Side-chain preferences of a minibinder against holo-[acyl-carrier-protein] synthase

A phenylalanine on a strand near the C-terminus was the most distinctive residue of the site on the target, holo-[acyl-carrier-protein] synthase from Alphaproteobacteria. Its ring lay beneath the binder's third and fourth helices, on a largely hydrophobic surface edged with charged residues. Every structure here was computed, and every verdict on binding was a prediction drawn from the modelled interface, not a measurement.

The target sequence was MIFGVGTDIIDTNRINKLLNKYNDKFIKRIFGSNEIGLLNKKKIIDNFLAKRFAGKEATWKALCSKRGDGLNFREIEILNNQEGKPYLFFSGKTKDYITFKEKSLGADLKFDISLSDEPPYALAFVVISLAPIKKVLHKN

The starting design, an 89-residue minibinder, was GAEDPRVLEQLRANARAIIENGGPISAAFARRRLELLERGATPEEAKAFVREFKDDFIENVGKDPKLRRAAAKVLGDAFERLEEIVESS

Structure prediction before any mutation:
Amino acid sequence: MIFGVGTDIIDTNRINKLLNKYNDKFIKRIFGSNEIGLLNKKKIIDNFLAKRFAGKEATWKALCSKRGDGLNFREIEILNNQEGKPYLFFSGKTKDYITFKEKSLGADLKFDISLSDEPPYALAFVVISLAPIKKVLHKN
Amino acid sequence: GAEDPRVLEQLRANARAIIENGGPISAAFARRRLELLERGATPEEAKAFVREFKDDFIENVGKDPKLRRAAAKVLGDAFERLEEIVESS
């Protein structure tokens, strides 16, 4: 079953402006260490950052996080598997929030992410679903 | 399962919260999904909803052809996944 859907659209030029103004402060505030590790292998970083910024926003919307829940964008990392497909990795308080929701549902949350760009646009679309569990009725 | 009344109520509550706090596109999806959750849609109604939302998503992102192309690209795998989820319910 669908738990939530989130999407975001970002102008890559806004990312360039933030990089020009804040440089490393912007990167460290918004991106996690694993994402920064991937960035060191890139020559052109603005599309890479823009897609991932959009991915974090889309994830936030799909989770339906309230302001002040303690979720941080650097704890929502968009990484790539061996085939190059994007996936979401969670850490810190954001992972704790997801674990709490999973316990409340009695089901695991599965995250699917899609990214695209057509300069100056970067888009992300996140689908959150319940893992199929036939034994959810163990309630005590 | 997914038919558990407590799970269904949490799904409805999450849809209401996305309507309140999400962006316009996520809120539009959540409104239609909430209607189906409250009404008890058939599998065919749920599939039709996913297909109709795909077209609405492209229309709602804006009128710039570049933006619509980017939306069409992001939707390919995302909506196939949504259809699979609805079918497995």
């Amino acid at each position: 079953m669908i738990f939530g859907v989130g999407t975001d659209i970002i102008d890559t030029n806004r990312i360039n402006k933030l990089l020009n103004k804040y440089n490393d402060k912007f990167i460290k505030r918004i991106f996690g260490s694993n994402e920064i590790g991937l960035l060191n292998k890139k020559k052109i970083i603005d599309n890479f950052l823009a897609k991932r910024f959009a991915g974090k926003e889309a994830t936030w919307k799909a989770l339906c996080s309230k302001r002040g829940d303690g979720l941080n964008f650097r704890e929502i990392e968009i990484l790539n598997n061996q085939e190059g497909k994007p996936y979401l990795f969670f850490s810190g308080k954001t992972k704790d929030y997801i674990t709490f929701k999973e316990k409340s549902l009695g089901a695991d949350l599965k995250f699917d992410i899609s990214l695209s760009d057509e300069p100056p646009y970067a888009l992300a679309f996140v689908v959150i679903s319940l893992a199929p569990i036939k034994k959810v009725l163990h309630k005590n | 399962g997914a038919e558990d009344p407590r799970v269904l109520e949490q799904l409805r509550a999450n849809a209401r919260a996305i309507i309140e706090n999400g962006g316009p596109i996520s809120a539009a999806f959540a409104r239609r999904r909430l209607e189906l959750l409250e009404r008890g849609a058939t599998p065919e109604e749920a599939k039709a909803f996913v297909r109709e939302f795909k077209d609405d998503f492209i229309e709602n992102v804006g009128k710039d052809p570049k933006l619509r192309r980017a939306a069409a690209k992001v939707l390919g795998d995302a909506f196939e996944r949504l259809e699979e989820i609805v079918e497995s319910s």

Each trial altered the best design so far, called the template, and was compared with it. Changed residues always belonged to the binder, and the residues they contacted, including that phenylalanine, Phe125, to the target.

The first trial changed Leu11 to Pro and Asn14 to Gln in helix 1. Leu11 had rested against Met1, Phe3 and Leu130, while Asn14 had touched Phe3 and hydrogen-bonded to its backbone. The variant ranked lower. Gln14 bonded instead to the backbone of Ala62 and Leu63, Pro11 kept only Met1, and the binder's Gln10 lost Ser104. Proline lacks a backbone NH and may have distorted the helix.

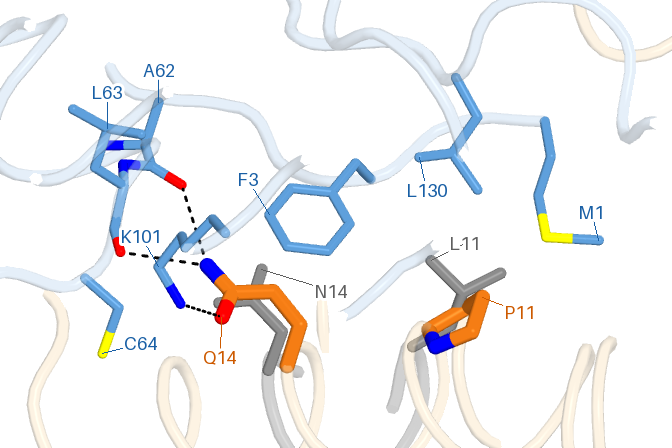
Leu11 to Pro and Asn14 to Gln near the target's Met1, Phe3, Ala62 and Leu63, with old side chains gray, new ones orange and target residues blue. Only one of the repeated predictions is pictured each time, with dashes for its possible hydrogen bonds; the description keeps to bonds found in a majority of the models.

The second trial changed Ile25 to Val in helix 2, beside Thr7, and Ile85 to Val in helix 4, beside Met1, Ile2 and Ser129. This pair was predicted to be damaging. Both valines kept those partners, but the binder's Phe57 left Phe125 and its Ser26 lost a bond to Thr7. The shorter side chains perhaps filled the interface less snugly.

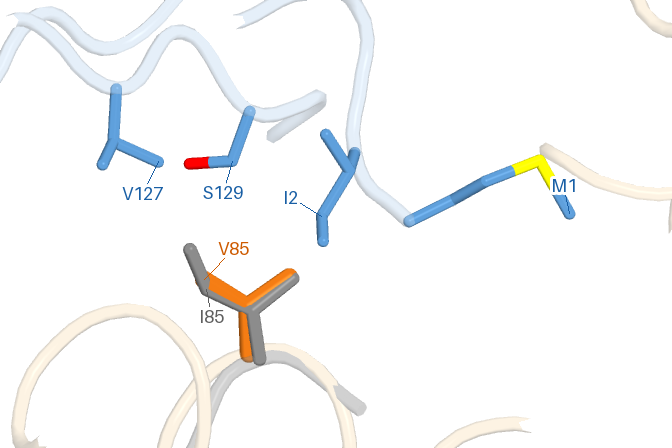
Ile85 to Val with the target's Met1, Ile2, Val127 and Ser129.

The third trial changed Asp4 to Ile, at a loop position without lasting target contact, and Lys66 to Val, where helix 4 met Tyr121. The design ranked far lower. Ile4 remained uninvolved, and Val66 touched both Tyr121 and Glu118, so the contacts did not explain the fall. Losing soluble, charged surface residues was one possible cause.

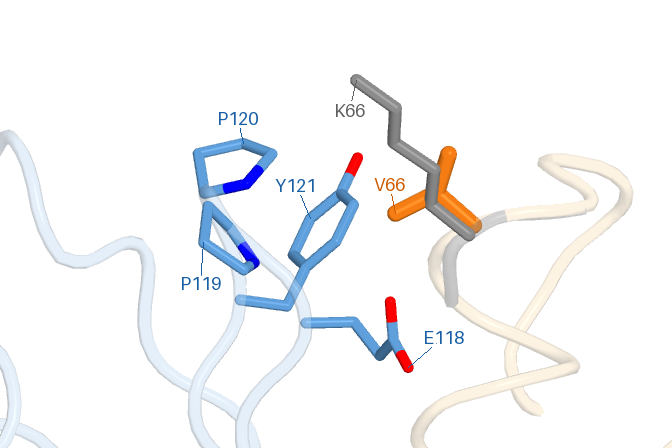
Lys66 to Val beside the target's Glu118, Pro119, Pro120 and Tyr121.

The fourth trial changed Arg69 to Tyr and Arg81 to Glu in helix 4. These arginines had formed salt bridges with Glu118 and Asp112, respectively, although Arg81 also lay near the positive Lys110. A lower rank followed. Tyr69 touched Glu118 without a complementary charge, and Glu81 paired with Lys110 but faced the negative Asp112. The new bridge apparently did not repay the loss of the original ones.

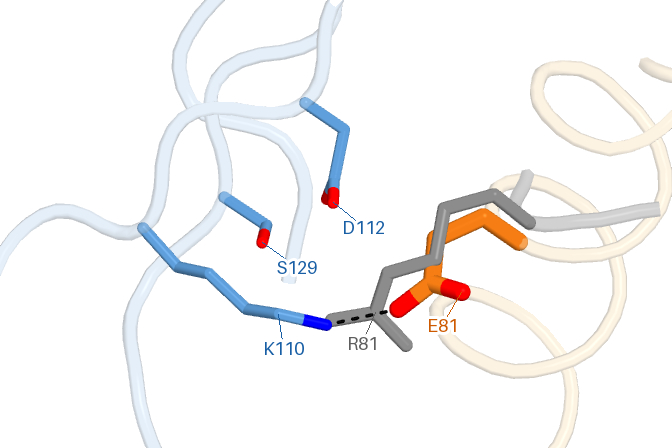
Arg81 to Glu with the target's Lys110, Asp112 and Ser129.

In the fifth trial, Arg81 to Glu, again opposite Asp112, accompanied Phe29 to Tyr in helix 2, where the ring had covered Ile2 and Val5. The combination was predicted to be severely damaging. Tyr29 retained only Val5, and Glu81 stayed near Asp112 without bridging to Lys110. Charge repulsion and a hydroxyl in a hydrophobic patch may both have contributed.

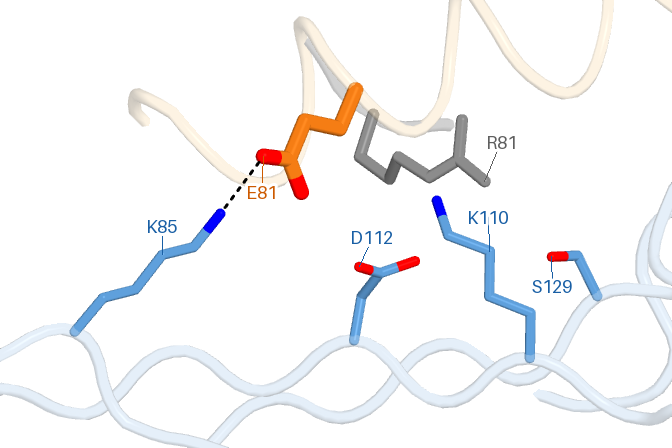
Arg81 to Glu among the target's Lys85, Lys110, Asp112 and Ser129.

The sixth trial combined Phe29 to Tyr, over Ile2 and Val5, with Ala2 to Val, next to Met1, and Asn21 to Glu, at a helix 1 position with no stable partner. It ranked below the template. Tyr29 kept both neighbours this time, Val2 only grazed Met1, and Glu21 brushed Ser65, while the binder's Val74 lost Phe125. The hydroxyl was again a plausible but unisolated cause.

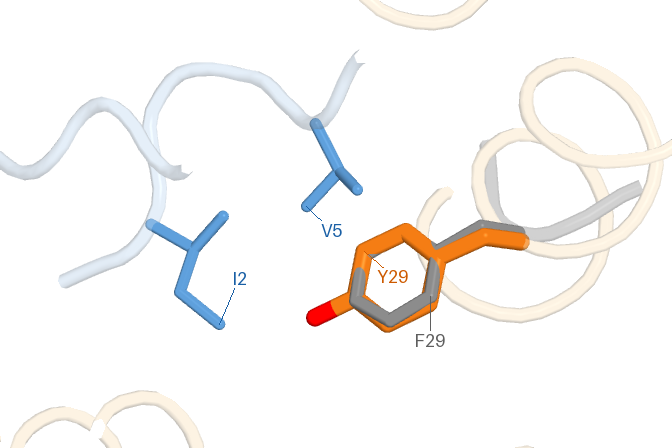
Phe29 to Tyr against the target's Ile2 and Val5.

The seventh trial changed Asn14 to Gln and Ser26 to Glu. Asn14 had bonded to the backbone of Phe3, and Ser26, in helix 2, to that of Val5 and Thr7. The variant ranked higher and became the template. Gln14 still touched Phe3 but bonded to the Leu63 backbone; Glu26 kept the Thr7 bond and also lay against Gly6 and Lys61. Longer reach probably helped, and a nearby lysine could suit a carboxylate, although no salt bridge appeared. The result also cast suspicion on the proline in the first trial.

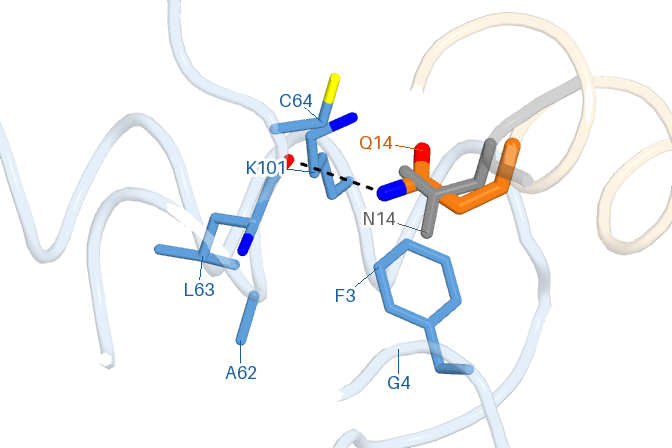
Asn14 to Gln near the target's Phe3, Ala62, Leu63 and Cys64.

The eighth trial changed Gln14 to Phe, at the contact with Phe3 and Leu63, and Val74 to Trp. Val74, in helix 4, had nestled among Ser114, Leu115, Leu123, Ala124 and Phe125. The rank fell steeply. The binder could not be placed reliably, leaving no new contacts to interpret. Tryptophan was probably too large for that enclosed position, and phenylalanine could not supply the side-chain hydrogen bond.

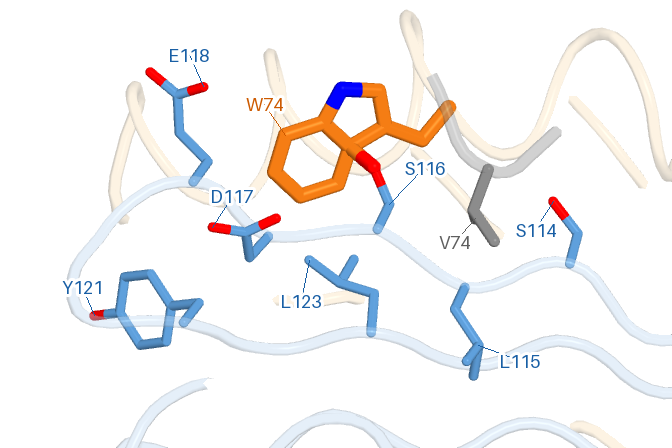
Val74 to Trp with the target's Ser114, Leu115, Ser116 and Leu123.

The ninth trial changed Gln10 to Glu in helix 1 and Arg81 to Met. Gln10 had bonded to the backbone of Ser104 and Leu105, and Arg81 had bridged to Asp112. The changes were predicted to be damaging. Glu10 merely touched Leu105, Met81 merely touched Asp112, and the binder's Lys73 lost its bridge to Glu118. The likely cost was polar, since a carboxylate cannot donate hydrogen bonds to backbone carbonyls and methionine has no charge.

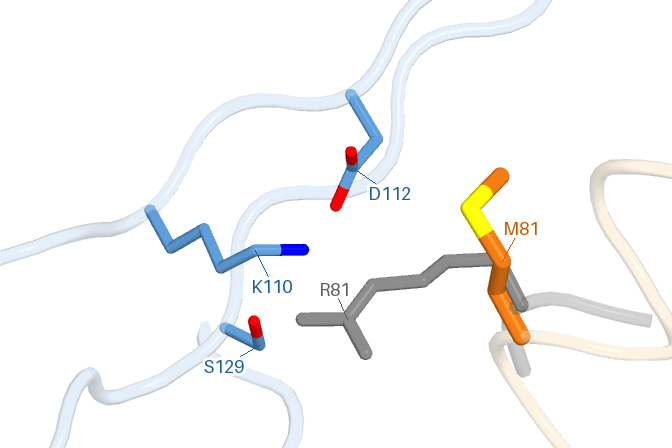
Arg81 to Met beside the target's Lys110, Asp112 and Ser129.

The tenth trial changed Ile25 to Tyr, at Thr7; Val74 to Leu, in its niche by Phe125; and Leu82 to His, where helix 4 met Ile2 and Val127. The design ranked far below the template. Tyr25 additionally reached Phe125 and Leu74 reached Ser116, but His82 lost Val127, and other helix 4 contacts weakened. The added bulk may have displaced the helix, and histidine probably suited its nonpolar neighbours poorly.

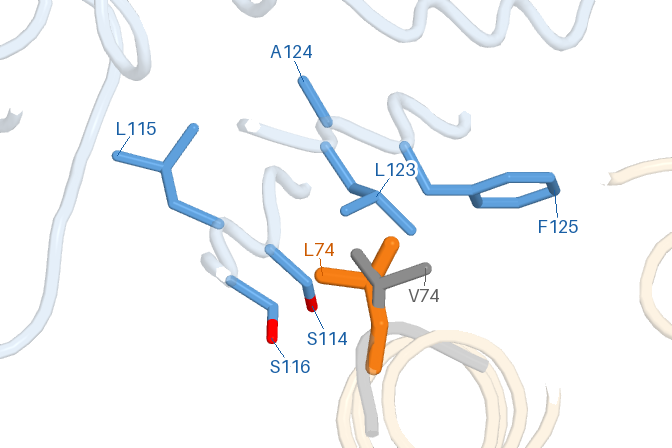
Val74 to Leu among the target's Ser114, Leu115, Ser116, Leu123, Ala124 and Phe125.

The eleventh trial changed Phe29 to Trp, over Ile2 and Val5, and Leu37 to Pro, at a helix 2 position that had only skimmed Met1. The predicted damage was large. Trp29 extended to Gly4 and Pro37 had no lasting partner, while the binder's Leu67 and Val74 both lost Leu123. Either the larger ring or a proline-bent helix could have shifted the binder.

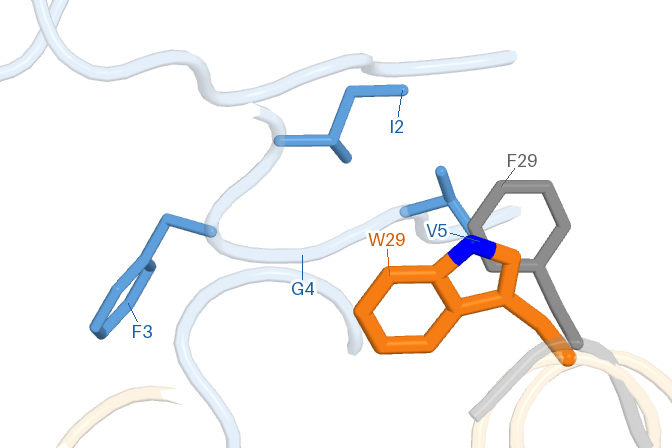
Phe29 to Trp over the target's Ile2, Phe3, Gly4 and Val5.

The twelfth trial changed Gln14 to Asn, Arg33 to Gln and Lys73 to Ser. Gln14 had bonded to Leu63; Arg33, in helix 2, had touched Ile2 and bonded to its backbone; and Lys73, in helix 4, had touched Ser116 and bridged to Glu118. The set was predicted to be tolerated, leaving the rank about level, and the template was kept. Asn14 regained the Phe3 backbone bond, Gln33 preserved the Ile2 bond, and Ser73 scarcely reached Ser116. The lost bridge may have been dispensable because the binder's Arg69 also paired with Glu118.

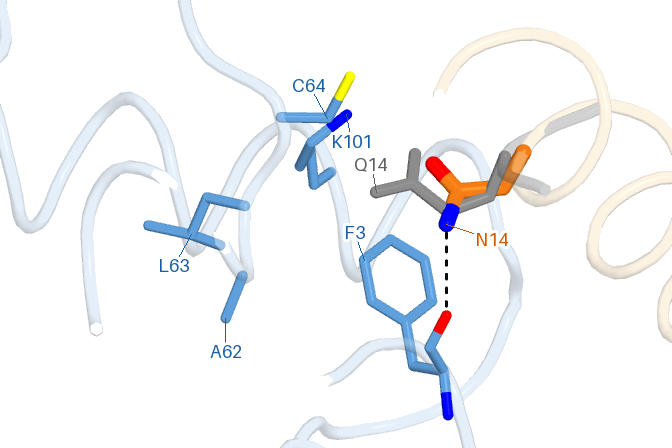
Gln14 to Asn near the target's Phe3, Ala62, Leu63 and Cys64.

The thirteenth trial changed Leu11 to Tyr, against Met1, Phe3 and Leu130, and Phe29 to Gln, against Ile2 and Val5. This variant ranked much lower. No dependable arrangement of the complex emerged. Tyrosine may have crowded the target's N-terminus, while glutamine replaced a hydrophobic ring with a polar amide.

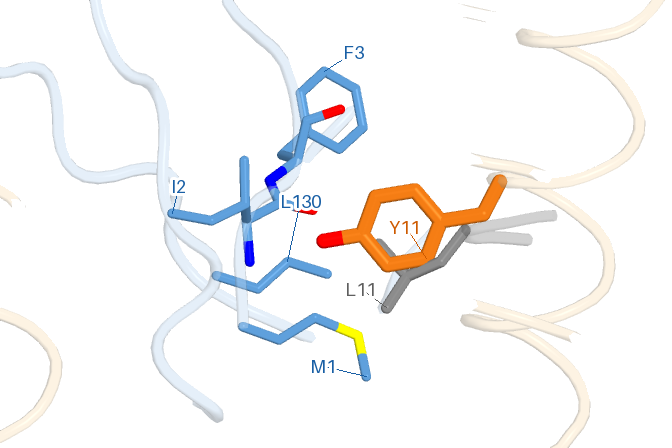
Leu11 to Tyr with the target's Met1, Ile2, Phe3 and Leu130.

The fourteenth trial changed Leu11 to Val, Ala78 to Ile and Ile85 to Leu. Leu11 had touched Met1, Phe3 and Leu130; Ala78, in helix 4, only Phe125; and Ile85, Met1, Ile2 and Ser129. Together they were predicted to be advantageous, and all were carried into a new template. Val11 kept only Met1 and Leu85 kept Ile2 and Ser129, whereas Ile78 exchanged Phe125 for Asp112, Ile113, Ser114 and Val127. The binder's Val74 also gained a backbone hydrogen bond to Ser114. Isoleucine plausibly filled space that alanine had left empty, though its contribution was not isolated.

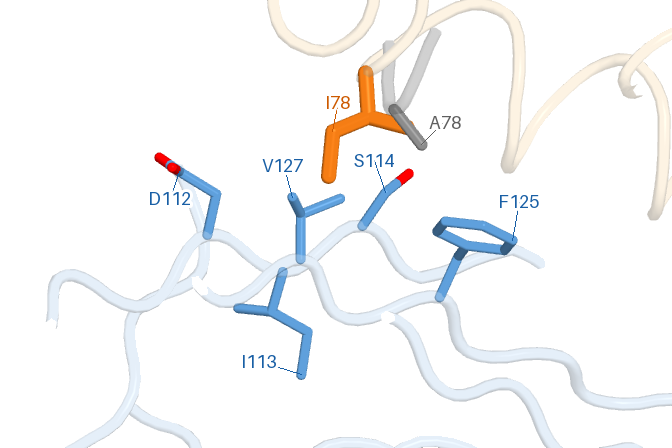
Ala78 to Ile with the target's Asp112, Ile113, Ser114, Phe125 and Val127.

The fifteenth trial changed Val11 to Met, beside Met1, and Leu85 to Ile, beside Ile2 and Ser129. The pair ranked lower. Met11 recovered Phe3 and Leu130, and Ile85 recovered Met1, so lost contacts could not account for the result. Fit may have mattered more than coverage here, and the fall suggested that Ile78 was not the sole source of the preceding gain.

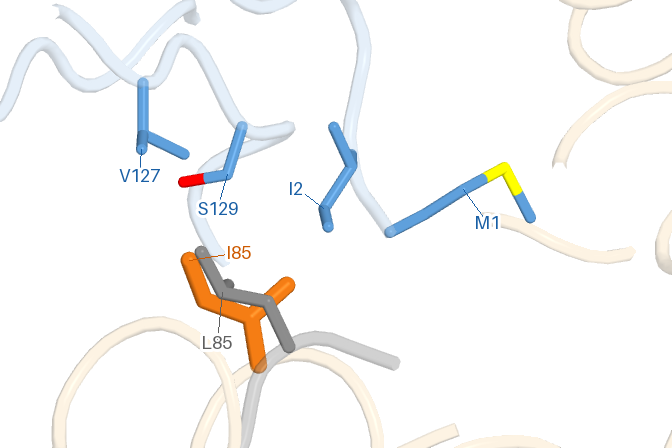
Leu85 to Ile near the target's Met1, Ile2, Val127 and Ser129.

The sixteenth trial changed Phe29 to Leu, over Ile2 and Val5; Phe53 to Tyr, where helix 3 met Phe125; and Ala70 to Lys in helix 4. Ala70 had touched Glu118 and Leu123, with its backbone bonded to Ser116. These changes were predicted to be highly damaging. Leu29 lost Ile2, Tyr53 kept Phe125, and Lys70 traded alanine's partners for Asp117, while the binder's Asp64 lost Tyr121. Lysine may have been too long for such a close approach, and leucine too small to replace the ring.

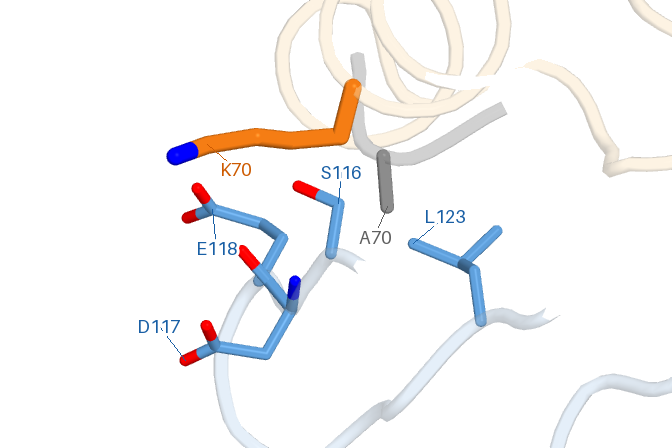
Ala70 to Lys with the target's Ser116, Asp117, Glu118 and Leu123.

The seventeenth trial changed Leu75 to Gln, where helix 4 had lain against Phe125, and Leu85 to Ile, by Ile2 and Ser129. The template ranked higher than this variant. Gln75 made no persistent contact, and Ile85 again added Met1. Removing hydrophobic cover from Phe125 was a likely cost, although Leu85 to Ile had now featured in two declines and may have shared responsibility.

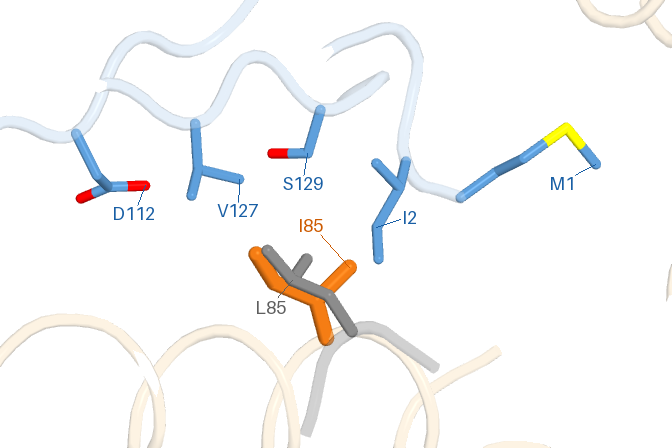
Leu85 to Ile among the target's Met1, Ile2, Asp112, Val127 and Ser129.

The best design overall came from the fourteenth trial and carried Leu11 to Val, Asn14 to Gln, Ser26 to Glu, Ala78 to Ile and Ile85 to Leu. It ranked far higher than the starting design, with a confidently predicted interface.

Its sequence was GAEDPRVLEQVRAQARAIIENGGPIEAAFARRRLELLERGATPEEAKAFVREFKDDFIENVGKDPKLRRAAAKVLGDIFERLEELVESS

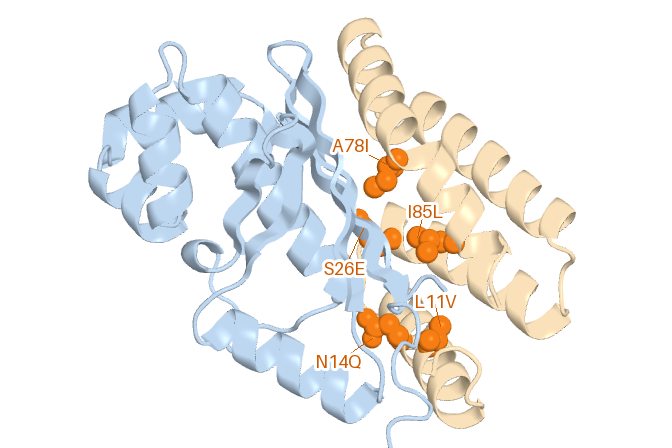
The final complex, with the target pale blue, the binder pale orange and side chains that differed from the start as orange spheres.

Because changes always came in groups, individual preferences remained inferences. The predictions favored a closely fitted hydrophobic face on the binder's helix 4: small Ala70 and Val74 near the target's Ser116 and Leu123, Leu75 on Phe125, the larger Ile78 with Leu82 over Val127, and Leu85 against Ile2. They also favored the binder's Phe29 over the target's Ile2 and Val5, since every design that replaced it ranked lower, and a compact Val11 beside Met1.

Around this core, the predictions favored polar binder side chains able to bond to the target's backbone, namely Gln10, Gln or Asn at position 14, and Glu26, together with Arg69 and Arg81 opposite the target's Glu118 and Asp112. They disfavored designs with proline within the binder's helices, extra bulk at positions 70 and 74, polar groups at 29, 75 and 82, or a carboxylate facing the target's Asp112.